A binder for this site on a HEPN domain-containing protein has to satisfy several kinds of chemistry at once. Aromatic and aliphatic side chains, spread over helices and loops, lie among polar groups and acidic residues. The problem is to cover the greasy surfaces without leaving their polar neighbours buried and unpaired.

Target sequence: MKEPKNSLYPEDWKKKARRDWERVKRNLRDQDAEAAGYFLQQALEKYLKAYLLQHGWRLKKIHTLHTLLEDAIGYDKVLESFYDLCERVSGYYFTERYPSLIEEELTTEDIEKDLIEAEDLIEVLHGEDK

Starting minibinder, 93 residues: GEEEQREFIEQANDLTADLKEFAEDYKNAAVRAAMLERLDEIQALVDRLMAGDFSGDVRAGLEETEEKVESLDLPKSMKKFFLHILKKAKHLV

In silico complex, binder last:
């Protein structure tokens, strides 16, 4: 049985987030920073949606991490400190999708630094239940 | 070559549309409006490139829009993507 798209269950989103998180690590090992950045964006989107759904948020078609974060800040003001991370990682969605146009060279070092901050965000959102 | 030029123009069109959706998510109305105005200008120039218009008028429009984007206090990532489109398009013209 396939998992439903746009599930209302937080655990469905966390399950897919964990899969995307492993893809970040795999792509870093393969020296593919752009793919790693893309999967980091995907993982954080899903972790944020899981958090929001746990708090009664109505599921919305939003892909912008910093907008999802702004909704999450309504439940926990500590999350404000992750705004710059979320805006930056939101942009990685575009880098992978538009290779002829976006020449910015994303490095594995860039993603590794973002990963440290992202682990802190996930810890605040989900603690040990990530 | 000409195939790379066509691919760029098509990607610029698709990226401009995605950036409009991204910009509409911003909650600050003044920032959102400024971004959408620049994106409308970019879209118009991309439309002309898609129609085969590589005239000096298009180049002048690209330069003018680039100056506006550089001078505005736009979100850092959005300003970067707007400038990517504009600077690459200028090399085609």
């Amino acid at each position: 049985m396939k998992e439903p798209k746009n599930s209302l269950y937080p655990e469905d989103w966390k399950k897919k987030a964990r899969r995307d998180w492993e893809r970040v690590k795999r792509n870093l090992r393969d020296q593919d920073a752009e793919a790693a950045g893309y999967f980091l964006q995907q993982a954080l989107e899903k972790y944020l949606k899981a958090y929001l759904l746990q708090h009664g948020w109505r599921l919305k078609k939003i892909h912008t991490l910093h907008t999802l974060l702004e909704d999450a800040i309504g439940y926990d003001k500590v999350l404000e400190s992750f705004y710059d991370l979320c805006e930056r990682v939101s942009g990685y969605y575009f880098t992978e999708r538009y290779p002829s146009l976006i020449e910015e060279e994303l490095t594995t070092e860039d993603i590794e630094k973002d990963l440290i901050e992202a682990e802190d965000l996930i810890e605040v959102l989900h603690g040990e239940d990530k | 070559g000409e195939e790379e030029q066509r691919e760029f123009i098509e990607q610029a069109n698709d990226l401009t549309a995605d950036l409009k959706e991204f910009a509409e998510d911003y909650k600050n109305a003044a920032v959102r409006a400024a971004m959408l105005e620049r994106l409308d200008e970019i879209q118009a120039l991309v439309d002309r490139l898609m129609a085969g218009d590589f005239s000096g008028d298009v180049r002048a429009g690209l330069e003018e829009t680039e100056e506006k984007v550089e001078s505005l206090d736009l979100p850092k990532s959005m300003k970067k993507f707007f400038l990517h489109i504009l600077k690459k398009a200028k090399h085609l013209v």

All structures and outcomes described here were predicted by computation, and none was measured in an experiment. The starting binder faced the target with helix 1, the loop after it, and helix 4. Each candidate was built on the best design so far, the incumbent, and ranked against it.

## Candidate 1: L15R

The bottom line on L15R was far poorer predicted binding. In binder helix 1, L15 had rested against the target's F94, Y98 and L101. With arginine there, the complex could not be modelled reliably, so there were no new contacts to inspect. Forcing a charge into this hydrophobic cluster was the likely problem, and the starting design stayed.

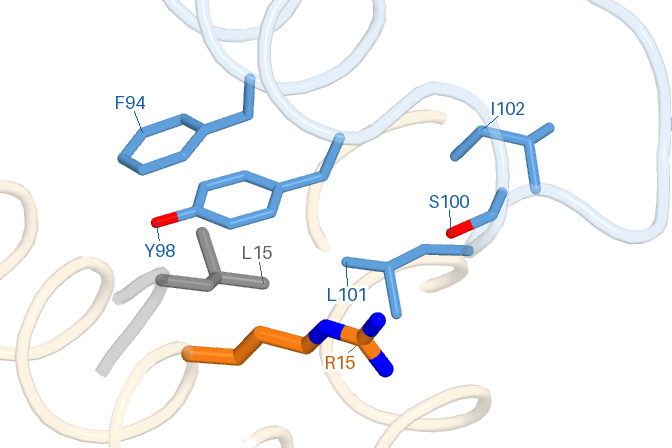
L15R beside target F94, Y98, L101 and I102, with the old side chain in gray, the new one in orange and target residues in blue. Dashes in these pictures mark polar contacts in a single prediction; the text goes by what most predictions agree on, which may be fewer bonds.

## Candidate 2: L15M

The verdict on L15M was improved binding in the prediction. Methionine kept leucine's contacts with target F94, Y98 and L101 and also reached I102, while binder D18 gained a hydrogen bond to target Y93. A longer, flexible, still nonpolar side chain probably fitted the cluster better. L15M was carried forward.

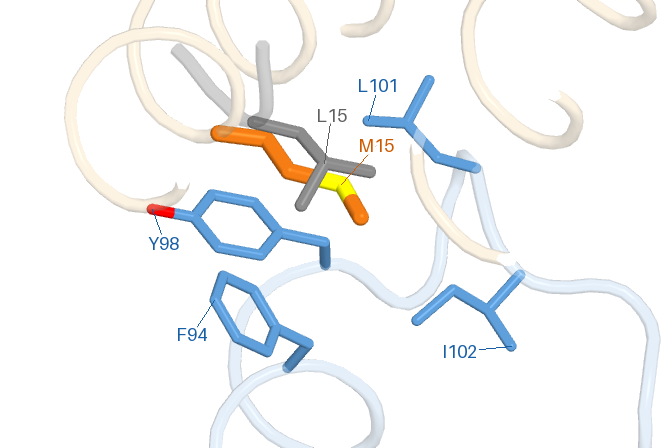
L15M with target F94, Y98, L101 and I102.

## Candidate 3: F81Q

It seemed that F81Q, when placed in the incumbent, was favorable to predicted binding. The phenylalanine on binder helix 4 had touched target G91, F94 and I102, whereas glutamine met only F94. Nearby, binder S77 came into contact with target E87. Removing the bulky ring may have let the helix settle better, even though this position now covered less of the target. F81Q joined L15M in the incumbent.

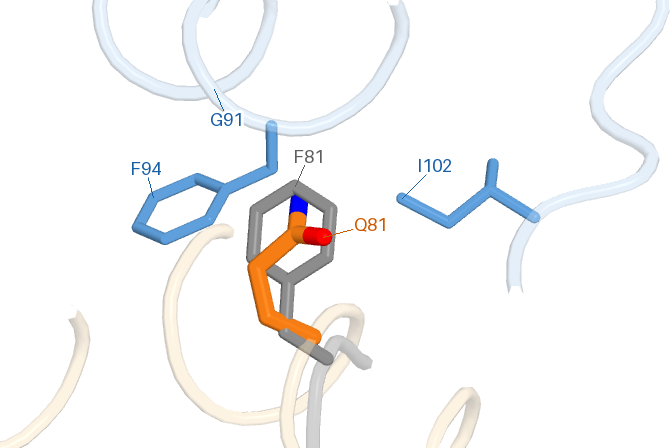
F81Q with target G91, F94 and I102.

## Candidate 4: D25L

In the D25L variant, modelled recognition of the target was poorer than in the incumbent. At the end of binder helix 1, aspartate had hydrogen-bonded to the backbone of target H63 and T64 and to the T64 side chain. Leucine lay against target I62 and H63, but its hydrocarbon side chain could not replace those bonds, which probably explained the loss. The mutation was dropped.

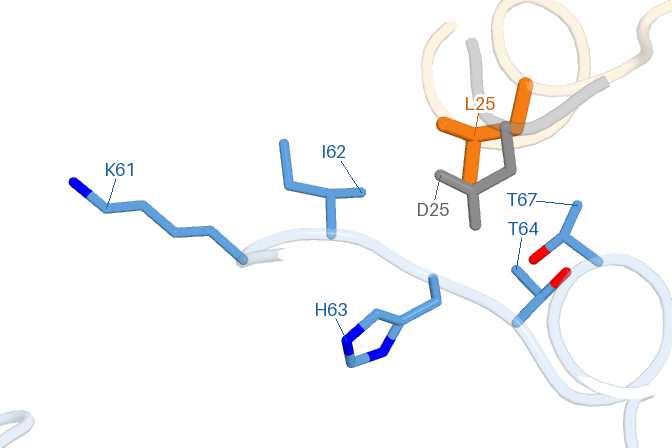
D25L with target I62, H63, T64 and T67.

## Candidate 5: Y26K

With Y26K, the computed complex seemed much more loosely bound. The tyrosine in the binder loop had leaned on target T64 and H66 and formed a hydrogen bond with H66. Lysine only grazed target H66 and Y83. A flexible, charged chain was apparently a poor substitute for a broad ring with a polar tip, and Y26 stayed.

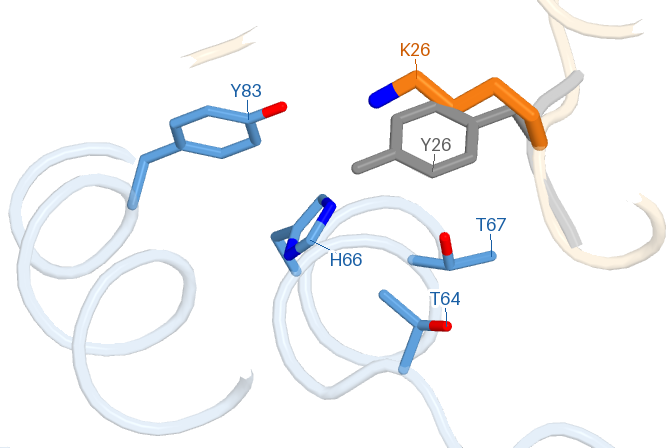
Y26K with target T64, H66, T67 and Y83.

## Candidate 6: F22R

The F22R variant, set against the incumbent, was predicted to be a roughly equivalent binder. On binder helix 1, arginine preserved phenylalanine's contacts with target H63 and Y93 but lost F94, while binder H84 picked up target E104. Arginine's long stem and flat guanidinium group can lie against rings, which may have made it an adequate stand-in. The incumbent did not change.

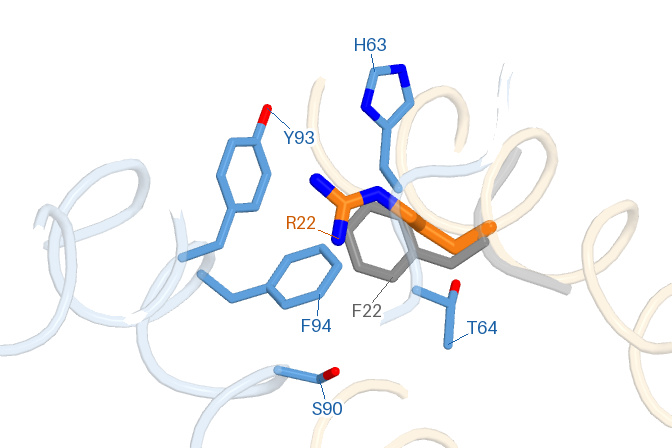
F22R with target H63, Y93 and F94.

## Candidate 7: M15I

For M15I, the bottom line was much poorer computed binding. Isoleucine still met target F94, Y98 and L101, but no longer reached I102. That difference alone seemed small for so large a drop. Isoleucine also branches next to the backbone, and its stiffer shape may have sat awkwardly in the cluster. Methionine was retained.

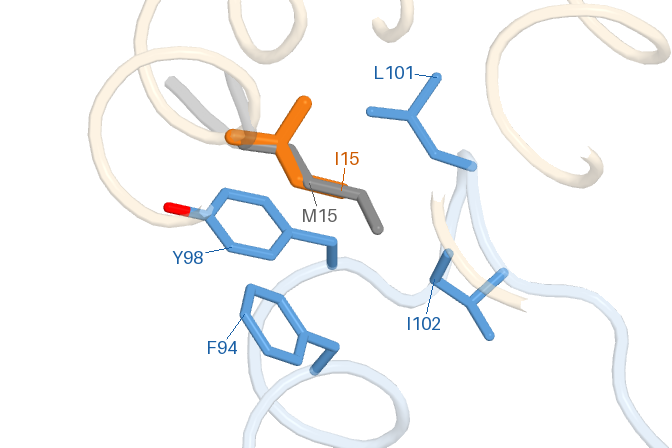
M15I with target F94, Y98, L101 and I102.

## Candidate 8: H91Q

The predicted verdict on H91Q was essentially unchanged binding. Neither histidine nor glutamine at this position on binder helix 4 made lasting contact with the target, so the swap presumably had little to act on. It was not carried forward.

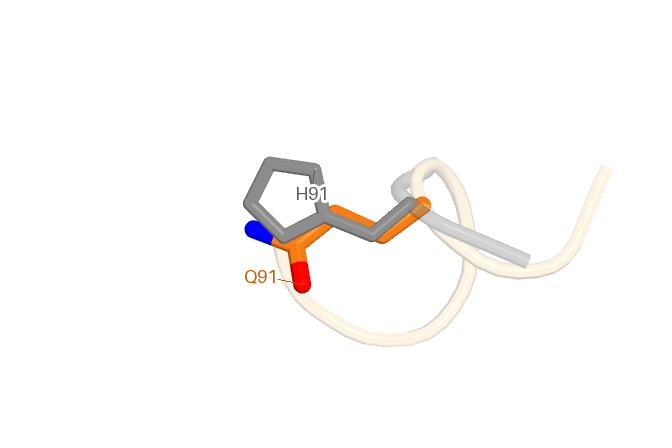
H91Q, with no target residue close enough to be drawn.

## Candidate 9: K80D

Placed in the incumbent, K80D seemed largely inconsequential for modelled binding. The lysine on binder helix 4 had formed a salt bridge with target E104, and aspartate found no stable partner. Exposed ion pairs often contribute little because water competes for both charges, which might explain why even a charge reversal was tolerated. The incumbent kept K80.

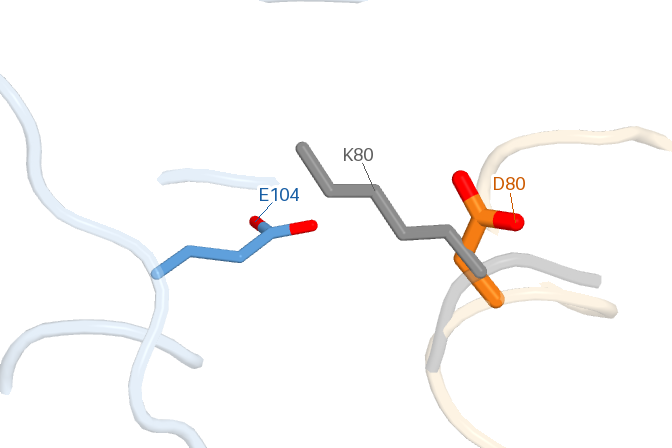
K80D with target E104.

## Candidate 10: K27Y

In the K27Y variant, predicted recognition of the target fell below the incumbent's. This binder loop position traded a salt bridge to target D71 for contact with E70 and Y83, including a hydrogen bond to Y83. Nearby, binder D25 lost its bond to the target's T64 backbone, although its own backbone gained one to T67. The new interactions apparently did not repay the lost ones, so lysine stayed.

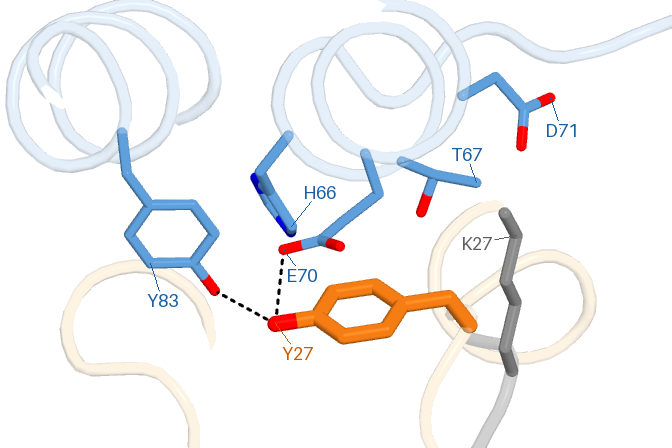
K27Y with target T67, E70, D71 and Y83.

## Candidate 11: F8I+F22R+D25E

With F8I+F22R+D25E, the modelled complex seemed more tightly bound. All three mutations lay in binder helix 1. I8, like the phenylalanine before it, only brushed target S100 and L101. R22 kept the old ring's contacts with target H63, Y93 and, this time, F94. E25 preserved aspartate's hydrogen bonds to target H63 and T64 and its contact with I62, but no longer nestled against T64 and T67.

These contacts did not readily explain the gain. F22R alone had been about neutral and the other two mutations were not tried separately, so none could take the credit. All three entered the incumbent.

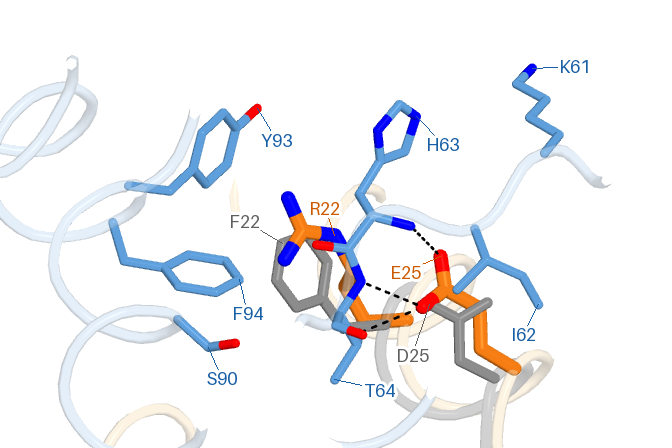
D25E and F22R with target I62, H63, T64, Y93 and F94.

## Candidate 12: M15V+R22M+S77F

Set against the incumbent, the M15V+R22M+S77F variant was predicted to be a far weaker binder. Valine met target F94, Y98 and L101, just as methionine did in this incumbent. M22 kept target F94 but exchanged H63 and Y93 for T64. On binder helix 4, F77 retained serine's interactions with target E87 and spread onto H66, S90, G91 and F94.

Elsewhere, binder D18 lost its hydrogen bond to target Y93, and binder A12 lost touch with target L101. The short, branched valine or the bulky new ring could have disturbed the fit, but the three effects could not be separated. The set was discarded.

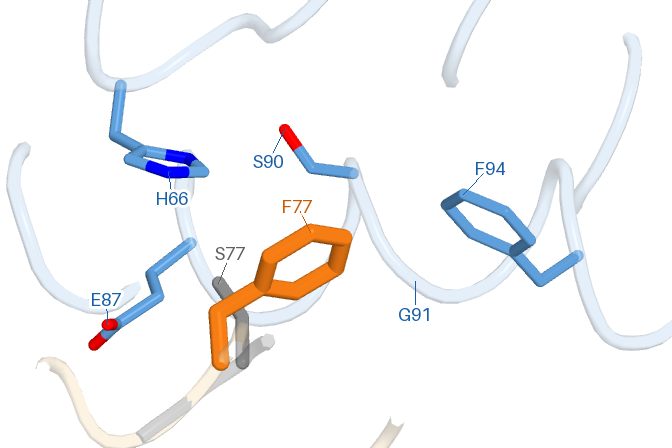
S77F with target H66, E87, S90, G91 and F94.

## Candidate 13: Q11N+R22Q+K88F

The bottom line on Q11N+R22Q+K88F was a large fall in expected binding. In binder helix 1, the shorter N11 still touched target L101 and hydrogen-bonded to S100, but lacked glutamine's bond to the S100 backbone and its contact with Y98. Q22 kept target F94 while giving up H63 and Y93. On helix 4, F88 stayed against target L101 but could not form lysine's salt bridge to E103. Any of these losses might have mattered, and none of the mutations was kept.

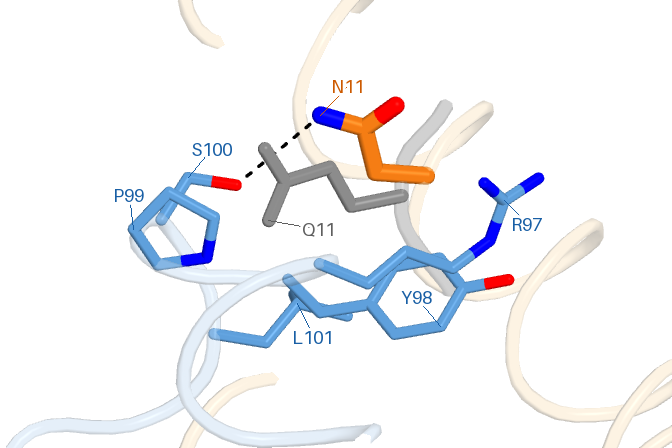
Q11N with target Y98, S100 and L101.

## Candidate 14: I8S

The verdict on I8S was reduced binding in the model. Both side chains, early in binder helix 1, made only glancing contact with target S100 and L101, so the contacts offered no explanation. Serine's weaker preference for helices or its smaller nonpolar surface may have played a part. Isoleucine remained.

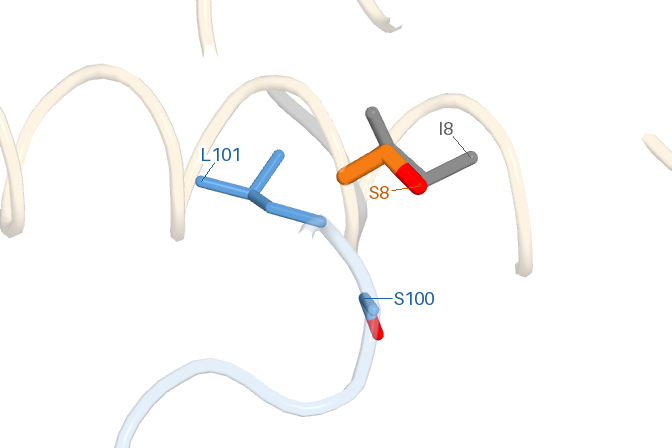
I8S with target S100 and L101.

## Candidate 15: A12K

It seemed that A12K, introduced into the incumbent, was highly unfavorable to predicted binding. The alanine on binder helix 1 had sat against target L101, whereas lysine made no persistent contact. Its binder neighbour Q11 also lost its hold on target S100 and L101, including the bond to the S100 backbone. A long, charged side chain probably disrupted a close fit, and new contacts around binder E25 and K27 did not compensate. Alanine was kept.

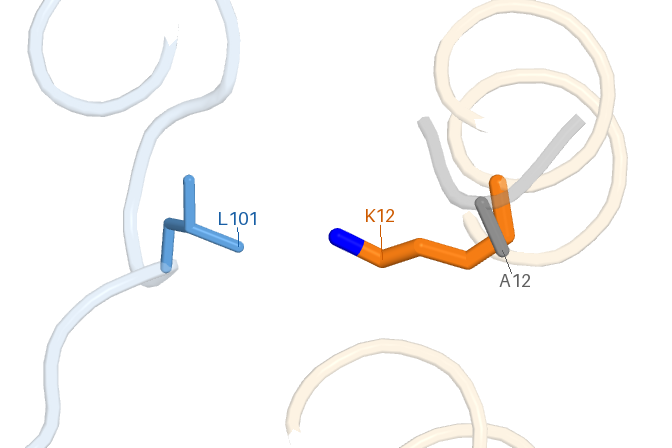
A12K with target L101.

## Candidate 16: A12F

In the A12F variant, computed recognition of the target was poorer than in the incumbent. Phenylalanine preserved the contact with target L101, yet binder Q11 lost its bond to the target's S100 backbone and its contacts with Y98 and S100. Taken with A12K, this suggested that bulk itself was a problem here, with a nonpolar group less damaging than a charged one. Alanine again stayed.

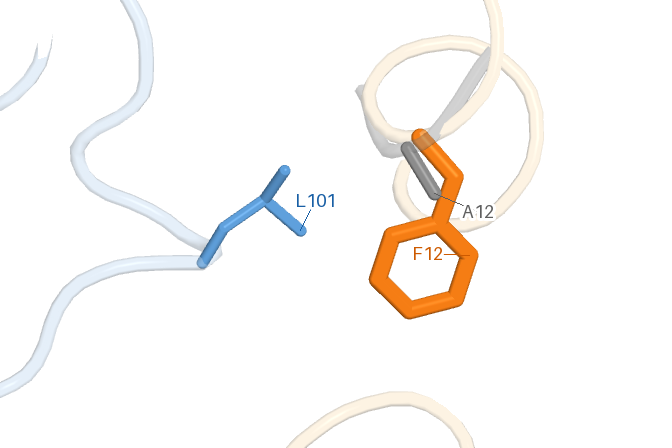
A12F with target L101.

## Candidate 17: Q81V

With Q81V, the predicted complex seemed far more loosely bound. Valine touched target F94 as glutamine had, but binder R22 lost that same ring, while binder P75 and S77 gained interactions with target E87. This hinted at a shift of helix 4, although the contacts did not clearly account for the size of the drop. Glutamine was retained.

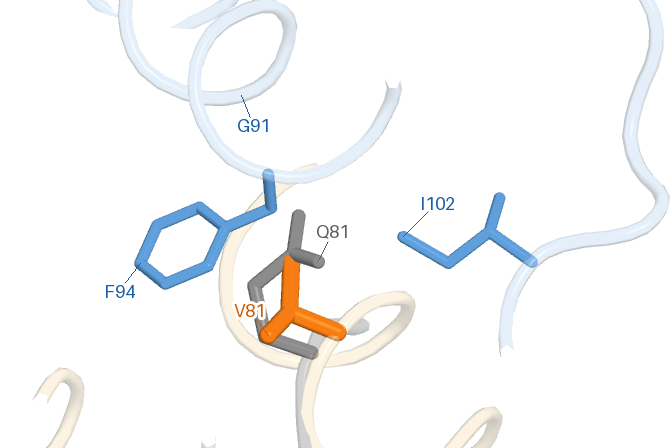
Q81V with target G91, F94 and I102.

## The final design

The best design overall was candidate 11, which carried F8I+L15M+F22R+D25E+F81Q relative to the start. It ranked far above the starting design in predicted binding, and its interface was modelled with confidence.

Final sequence: GEEEQREIIEQANDMTADLKERAEEYKNAAVRAAMLERLDEIQALVDRLMAGDFSGDVRAGLEETEEKVESLDLPKSMKKQFLHILKKAKHLV

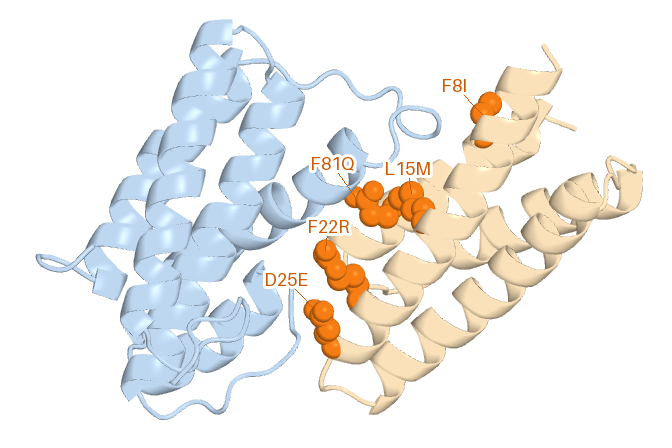
The whole final complex, with the target in pale blue, the binder in pale orange and the side chains that differ from the start as orange spheres.

## What this target wants

At the target's hydrophobic cluster of F94, Y98 and L101, the predictions favored a flexible, nonpolar side chain at binder position 15. Methionine outranked leucine, while isoleucine and arginine fared far worse. Position 12 did best as a small alanine, probably because that let binder Q11 reach the target's S100 backbone. At binder position 81, beside target F94, glutamine was preferred to both phenylalanine and valine. Binder D18 also tied into target Y93, R97 and Y98 in the final model, though it was never varied.

Along the target's polar stretch, the predictions favored a carboxylate at binder position 25 to bond with H63 and T64, tyrosine at binder position 26 against H66, and lysine at binder position 27 opposite D71. Binder position 22 accepted phenylalanine or arginine against the target's rings, and position 8 did better with isoleucine than with serine. Binder positions 80 and 91 tolerated the swaps tried, while 11, 77 and 88 changed only in combinations, leaving their individual importance unsettled.

The predictions argued against charge or branching near the backbone at binder position 15, bulk at 12, valine at 81, and giving up the polar interactions of 25 through 27. Extra contact alone was a poor guide, since a side chain could touch more of the target in a design that ranked lower.